# Reading substitutions in a minibinder against Cas2

A tryptophan on a strand of the target, CRISPR-associated endoribonuclease Cas2 1 from *Rhodospirillum rubrum*, offered its broad ring to side chains from two helices of an 84-residue minibinder. Nearby, a target helix mixed aromatic residues with positively charged ones.

Target sequence: MGTRRSNAEHAYVVAYDIADPKRWRQVFKTMKGYGQWVQLSVFQCRLDGGRRIAMASILESLIDRETDHVLMLDLGPAEDVDLAVESLGKAFETLERQAMII

Starting binder: SRIRMIFLFFLQAFADVLKENGHDDLADAAINFVKEKSKGIPDESEEGWEELFEELFDLFMEFKDELGPDLSAEEVIRRTRALQ

Predicted structure:
């Protein structure tokens, strides 16, 4: 029985705080290629070992280590993870009516 | 859809910061940009709203370059998170 970590997909949550909007834009573009957008600076991903390494390498090349932060949470094998998203907080009825943008 | 809501939260934060700093004309321009570009995008289209978000963020960066501190990227992002 071989290791599943390098071949099997794991579920990840990636959250980032990027100070510069140009770098923020590039990180967002990178994350769209690797996962699903959950919140403004938060993605969920299903990645095998090779894609995880590739994504991390790109992010590392993009960020400023003095001001930026990227957190990658390894949630384990993707087949064992049911990632549910629940939003709590301020009611957004006014925004949903779209009165401002129509 | 959740993606469309994230988009609208960002637009609101972006427009609000512009108006608070005396740039109502640019806030209106951003809103009109969205009105024109969102035509035909179904509410549940994740890809459509993600692509439009990239265009809106590009506009945001253009306004940021022009306005400097009057358009704080940190403040717009912070407010967008707070609306979520």
């Amino acid at each position: 029985m071989g290791t599943r970590r390098s071949n099997a997909e794991h579920a990840y949550v990636v959250a980032y705080d990027i100070a510069d909007p140009k770098r923020w834009r590039q990180v967002f573009k990178t994350m769209k290629g690797y996962g699903q957008w959950v919140q403004l600076s938060v993605f969920q991903c299903r990645l095998d070992g090779g894609r995880r390494i590739a994504m991390a390498s790109i992010l590392e090349s993009l960020i400023d280590r003095e001001t930026d932060h990227v957190l990658m949470l390894d949630l384990g094998p993707a087949e064992d993870v049911d990632l549910a998203v629940e939003s709590l907080g301020k009611a957004f009825e006014t925004l949903e009516r779209q009165a401002m943008i129509i | 859809s959740r993606i469309r809501m994230i988009f609208l939260f960002f637009l609101q934060a972006f427009a609000d910061v512009l108006k608070e700093n005396g740039h109502d004309d640019l806030a209106d321009a951003a809103i009109n940009f969205v009105k024109e570009k969102s035509k035909g995008i179904p509410d549940e289209s994740e890809e459509g709203w993600e692509e439009l978000f990239e265009e809106l963020f590009d506009l945001f960066m253009e306004f940021k370059d022009e306005l400097g501190p009057d358009l704080s990227a940190e403040e717009v992002i912070r407010r967008t998170r707070a609306l979520q």

In the starting complex, binder Ile3, Ile6 and Phe53 rested on that tryptophan, Trp37, while the binder's third helix ran along target Pro21, Trp24, Arg25, Phe28 and Lys32. All structures and binding effects here were computed, so experiments might show something different. Substitutions always refer to the binder.

## Mutant 1: F9Q+F57M

F9Q+F57M was predicted to underperform the starting design. Binder Phe9 had touched target Leu95, and binder Phe57 had covered target Pro21, Trp24 and Arg25. Both rings gave way to flexible side chains, but the mutant could not be placed reliably on the target, leaving the cause uncertain.

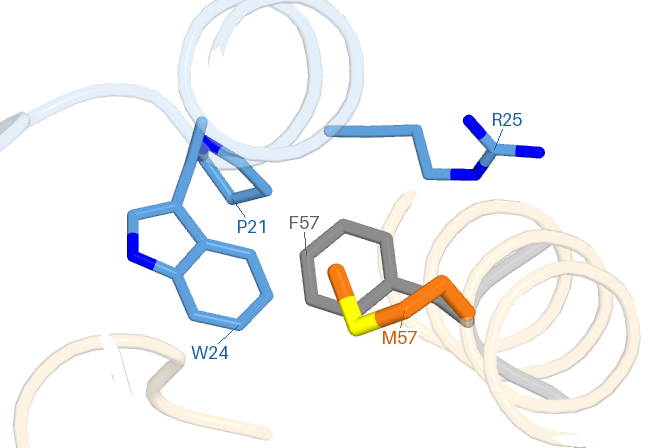
F57M is shown with the old side chain gray, the new one orange, and target Pro21, Trp24 and Arg25 blue. Throughout, dashed lines are the polar contacts of just the one model drawn; the text goes by what most predictions agree on, which may be fewer bonds.

## Mutant 2: R4K+E54L

For R4K+E54L, predicted binding held about steady, and the starting design was kept. Binder Leu54 still lay against target Arg25 and Phe28 but lacked the glutamate's salt bridges to Arg25 and Lys32. Position 4 had no stable partner either way. New contacts elsewhere, including binder Leu11 against target Ile102, may have offset the lost charge pairs.

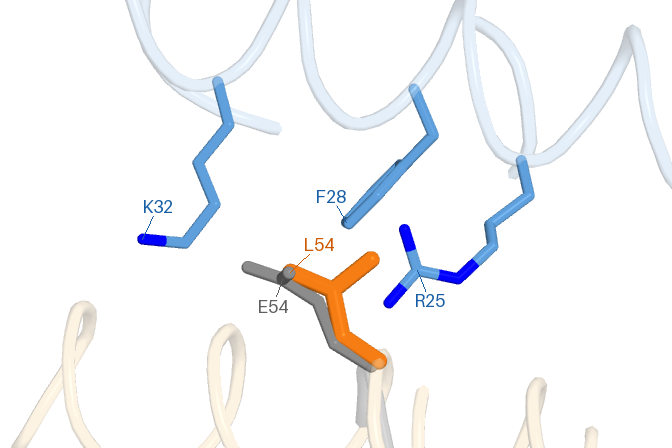
E54L is shown beside target Arg25, Phe28 and Lys32.

## Mutant 3: E54Q+T80F

Under E54Q+T80F, the modelled interaction was strongly disfavoured relative to the start. Glutamine removed the charge that paired with target Arg25 and Lys32, and phenylalanine added bulk where binder Thr80 had met target Leu40. No dependable pose emerged. Since mutant 2 had tolerated an uncharged residue 54, crowding at position 80 was a plausible cause.

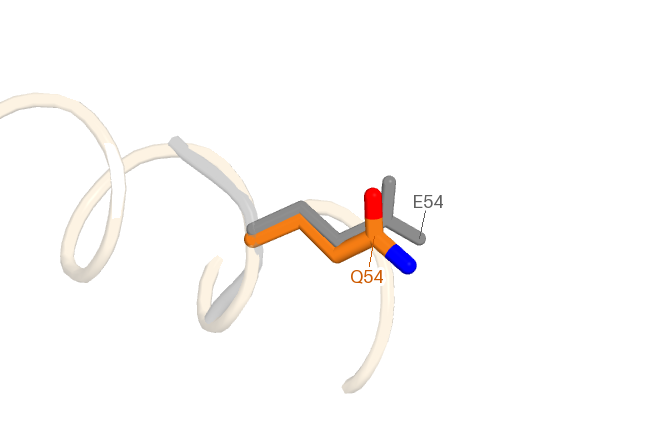
E54Q is shown with the old binder laid onto the new pose and no target residue close enough to draw.

## Mutant 4: Q12I+F53I

For predicted binding, Q12I+F53I was highly detrimental. Binder Gln12 had no consistent partner, whereas Phe53 had reached target Trp24, Phe28, Trp37 and Leu40. The smaller, branched isoleucine probably could not fill that aromatic hollow, although the new complex was too uncertain to confirm this.

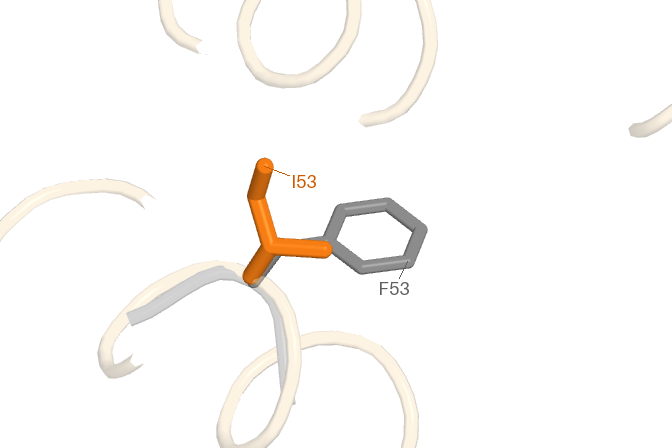
F53I is shown with the old binder overlaid on the new pose and no target residue within drawing range.

## Mutant 5: I3S+F9Q

I3S+F9Q performed far better than the start in the predictions and became the best design so far. In the binder's first helix, Ser3 stayed against target Trp37, while Gln9 kept target Leu95 and added Phe92. Binder Arg4 also gained a salt bridge to target Glu96, and binder Arg2 a hydrogen bond to target Ser87. The slimmer, more polar side chains may have let the helix settle better, though neither was tested alone.

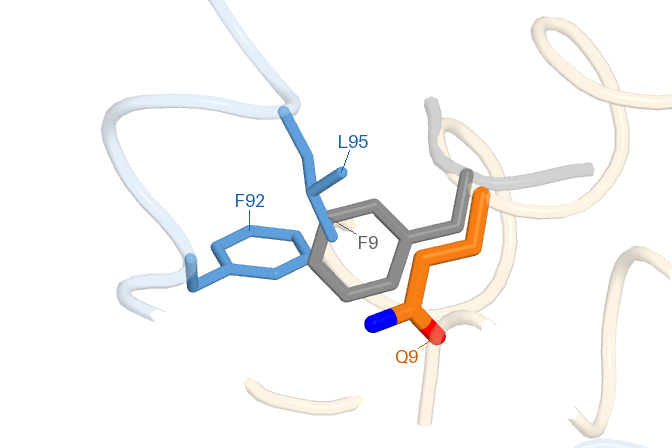
F9Q is shown beside target Phe92 and Leu95.

## Mutant 6: R4T+F57M

R4T+F57M was predicted to fall far short of the best design so far. Threonine could not reproduce the salt bridge from binder Arg4 to target Glu96, and methionine replaced the ring lying on target Pro21, Trp24 and Arg25. Either loss could have mattered, and there was no trustworthy pose to inspect.

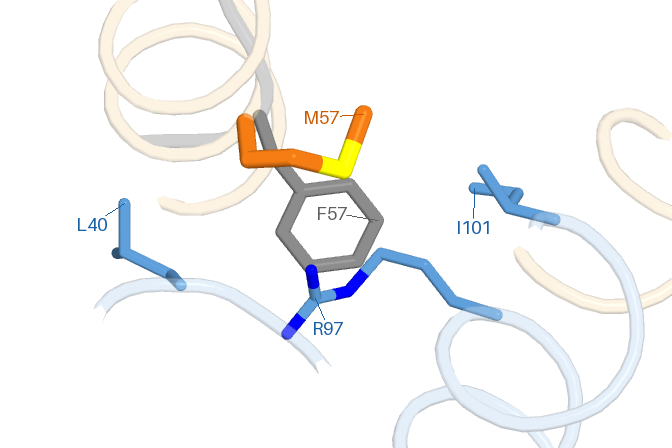
F57M is shown with the old binder laid onto the new pose, near target Leu40, Arg97 and Ile101.

## Mutant 7: Q12Y+L83M

With Q12Y+L83M, computed binding was about unchanged, and the pair was not kept. Binder Tyr12 exchanged the glutamine's contact with target Gln98 for Phe92, Ala99 and Ile102. Binder Leu83 had rested on target Leu95, but methionine only grazed target Lys90 and Phe92. Gains and losses may have cancelled.

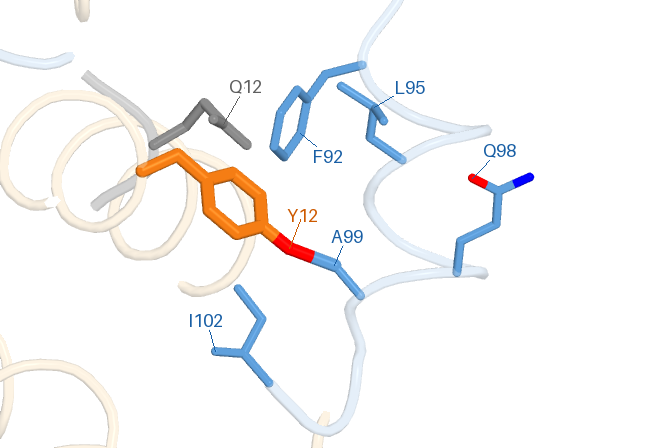
Q12Y is shown among target Phe92, Leu95, Gln98, Ala99 and Ile102.

## Mutant 8: Q9F+E54G

Under Q9F+E54G, predicted binding was heavily disfavoured. The restored binder Phe9 touched target Leu95 but not Phe92. Binder Gly54 offered just a backbone hydrogen bond to target Arg25, giving up the glutamate's salt bridges and its packing against target Phe28. Glycine also tends to destabilize helices, so both positions may have contributed.

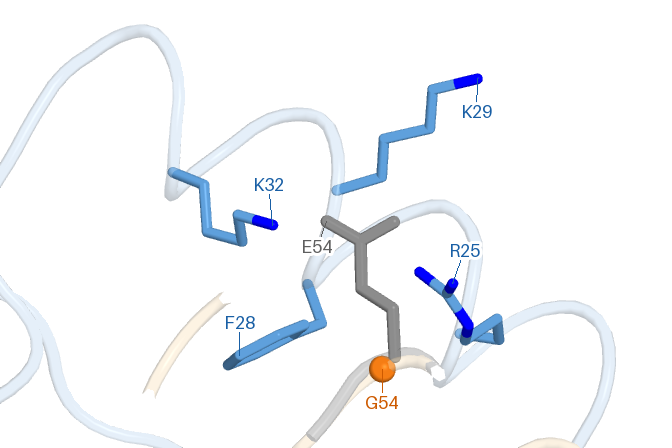
E54G is shown beside target Arg25, Phe28, Lys29 and Lys32.

## Mutant 9: S3V+K35I+L83Q

S3V+K35I+L83Q was very harmful to modelled binding. Binder Val3 still met target Trp37, and Ile35 lost contacts that had been only marginal. Binder Gln83 gave up the leucine's hold on target Leu95 and merely brushed Ala91, Thr94 and Gln98. Losing that hydrophobic contact may have hurt, but the whole binder also shifted, obscuring individual effects.

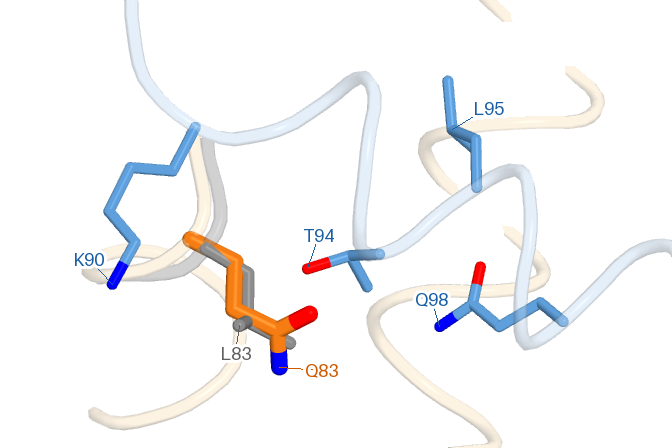
L83Q is shown near target Lys90, Thr94, Leu95 and Gln98.

## Mutant 10: K35N+E50F

K35N+E50F was predicted to underperform the best design so far by a wide margin. Binder Phe50 kept the glutamate's contacts with target Lys32 and Trp37 and added Phe28 and Phe43, while binder Asn35 remained peripheral. Elsewhere, binder Glu54 lost its packing against target Arg25. The contacts did not readily explain so large a drop: a side chain can touch more without improving the design.

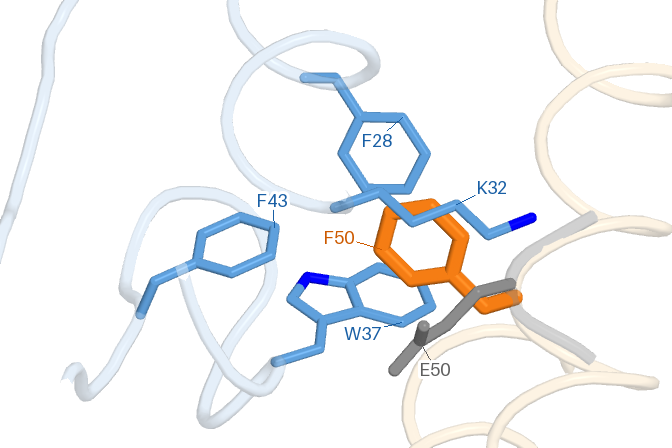
E50F is shown among target Phe28, Lys32, Trp37 and Phe43.

## Mutant 11: E54L+F57M

For E54L+F57M, expected binding was lower. Binder Leu54 lay along target Arg25, Phe28 and Lys29 without salt bridges. Binder Met57 retained target Trp24 and Arg25 but traded Pro21 for Phe28. Because E54L had been tolerated in mutant 2, albeit in another background, suspicion fell more on the missing ring.

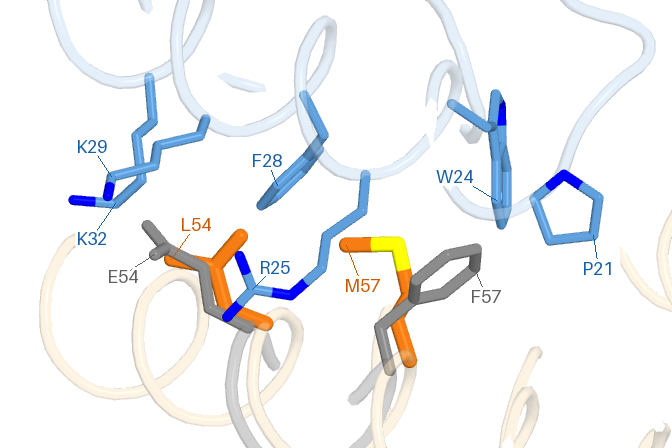
E54L+F57M is shown along target Pro21, Trp24, Arg25, Phe28, Lys29 and Lys32.

## Mutant 12: R4F+Q84W

With R4F+Q84W, the computed interaction was much less favourable. Binder Phe4 leaned on target Arg97 in place of the salt bridge to Glu96. At the binder's end, Gln84 had nestled against target Gln39 and Leu40, hydrogen bonding to the latter's backbone; tryptophan went instead to target Ser87 and Phe92. The new contacts apparently could not replace those polar anchors.

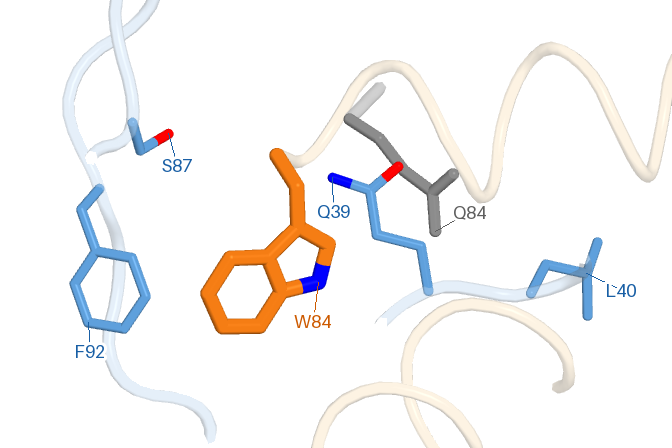
Q84W is shown with target Gln39, Leu40, Ser87 and Phe92.

## Mutant 13: M5I+K35N

As far as predicted binding went, M5I+K35N was roughly neutral, and it was not carried forward. Binder Ile5 kept the methionine's contact with target Phe92 and added Glu96. Binder Asn35 settled against target Ile102, where lysine had only skimmed Met100 and Ile101. This tolerance of K35N made E50F the likelier cause of the drop in mutant 10.

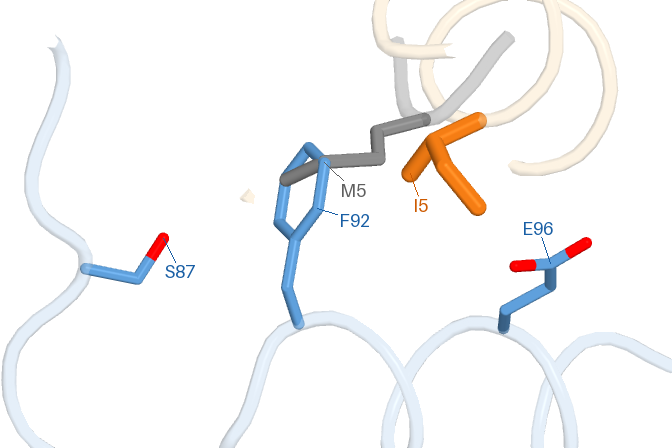
M5I is shown near target Ser87, Phe92 and Glu96.

## Mutant 14: K19R+E54L+F57M

K19R+E54L+F57M performed far worse in the predictions than the best design so far. It removed the same charge and ring as mutant 11, both of which had met target Arg25, and this time yielded no reliable pose. Binder Lys19 had lacked a steady partner, so contacts left the steeper fall unexplained.

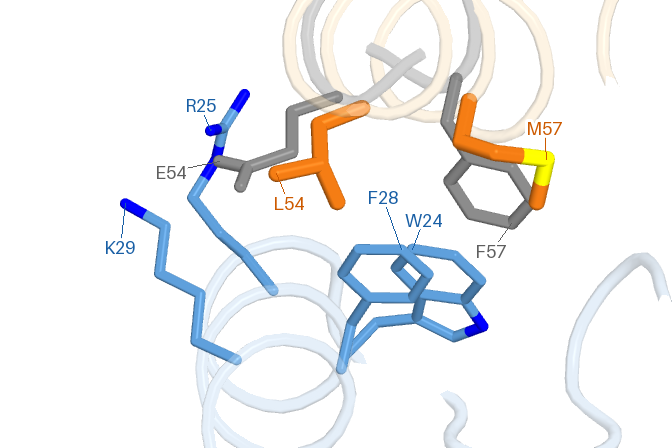
E54L+F57M is shown with the old binder laid onto the new pose, near target Trp24, Arg25, Phe28 and Lys29.

## Mutant 15: I6D+A82Q+Q84V

I6D+A82Q+Q84V was predicted to trail the best design so far badly, and its placement was uncertain. Binder Ile6 had spanned target Trp37, Val38, Gln39 and Leu40, a largely nonpolar surface where burying aspartate would probably be costly. Binder Val84 also lacked the polar side chain that had lain by target Leu40, while binder Ala82 had made no lasting contact.

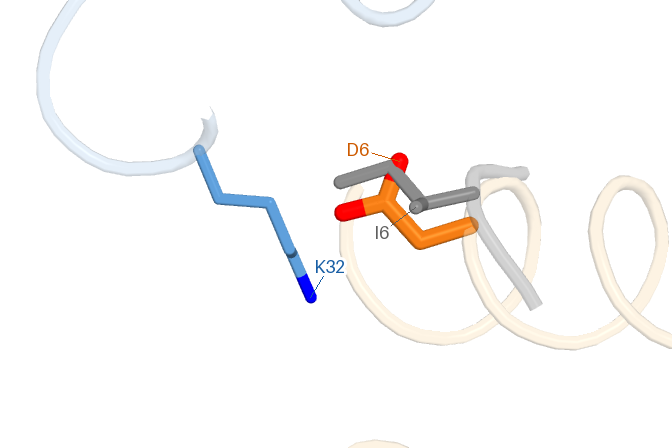
I6D is shown with the old binder overlaid on the new pose, near target Lys32.

## Mutant 16: F7T+E51D+M61I

For F7T+E51D+M61I, predicted binding was higher, making this the best design so far. Binder Asp51 formed a salt bridge with target Lys32, which the longer glutamate had hardly touched. Binder Ile61 kept the methionine's contacts with target Pro21, Lys22 and Arg25, and position 7 still only brushed target Trp37. Binder Asp65 also paired with target Lys22. Better charge matching may explain the gain, though no substitution was isolated.

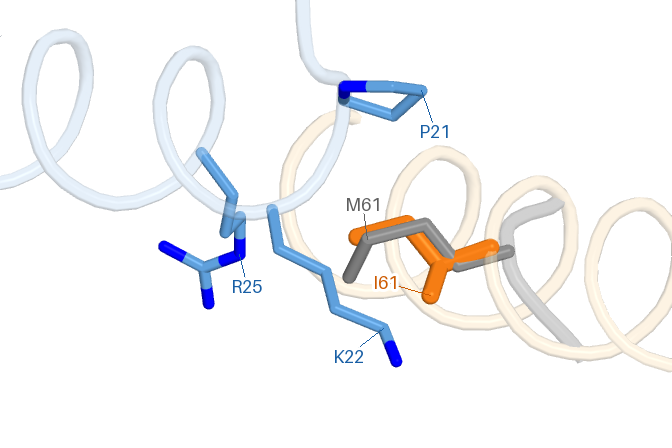
M61I is shown beside target Pro21, Lys22 and Arg25.

## Mutant 17: K19R+A73F

Under K19R+A73F, the modelled interaction was slightly favoured, and both substitutions were kept. Binder Ala73 had reached only target Pro21, whereas phenylalanine also covered Ala19, Asp20 and Trp24. Binder Arg19 made no stable contact, so the added ring was the likelier, though unproven, source of the small gain.

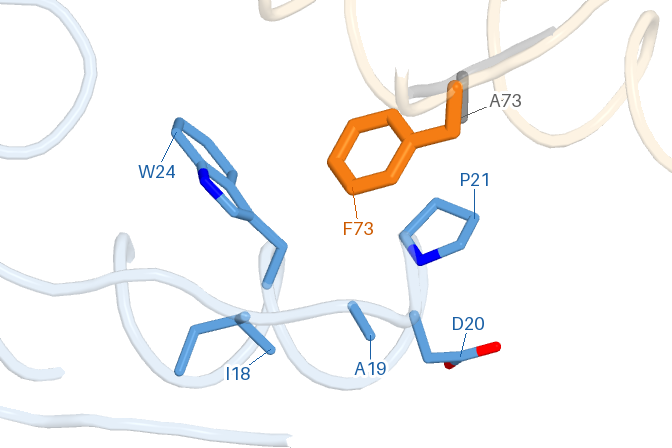
A73F is shown with target Ile18, Ala19, Asp20, Pro21 and Trp24.

## What the target wants from a binder

Mutant 17 was the best design overall, carrying I3S+F7T+F9Q+K19R+E51D+M61I+A73F. It was predicted to bind far better than the start, with a confidently modelled interface.

Final binder: SRSRMITLQFLQAFADVLRENGHDDLADAAINFVKEKSKGIPDESEEGWEDLFEELFDLFIEFKDELGPDLSFEEVIRRTRALQ

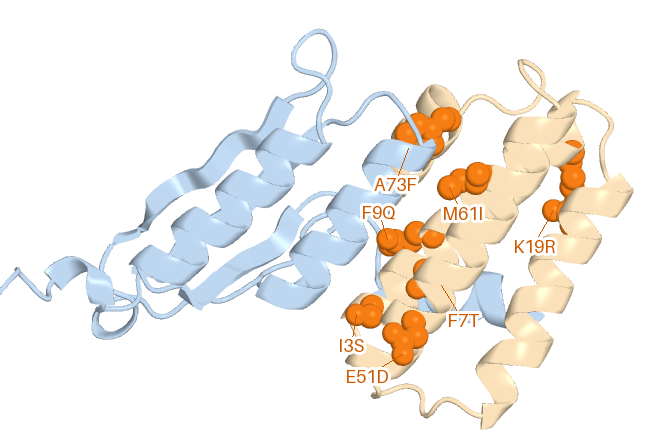
The final complex is shown with the target pale blue, the binder pale orange, and side chains that differ from the start as orange spheres.

The predictions favoured an aromatic centre: binder Phe53 against target Trp24, Phe28, Trp37 and Leu40, and binder Phe57 over target Pro21 and Trp24, perhaps helped by a ring at position 73. Binder Ile6, Ile61 and Ile77 supplied aliphatic packing. Around this centre, they favoured acids at binder positions 51, 54, 58 and 65 facing target Lys22, Arg25 and Lys32, although leucine at 54 was tolerated once.

Elsewhere, they favoured binder Ser3 together with Gln9, Arg4 paired with target Glu96, and binder Gln84 bonded to the backbone of target Leu40. They argued against removing the rings at binder positions 53 and 57, placing aspartate at 6 or glycine at 54, and adding large aromatics at 4, 50, 80 or 84, though each was tested only alongside other substitutions.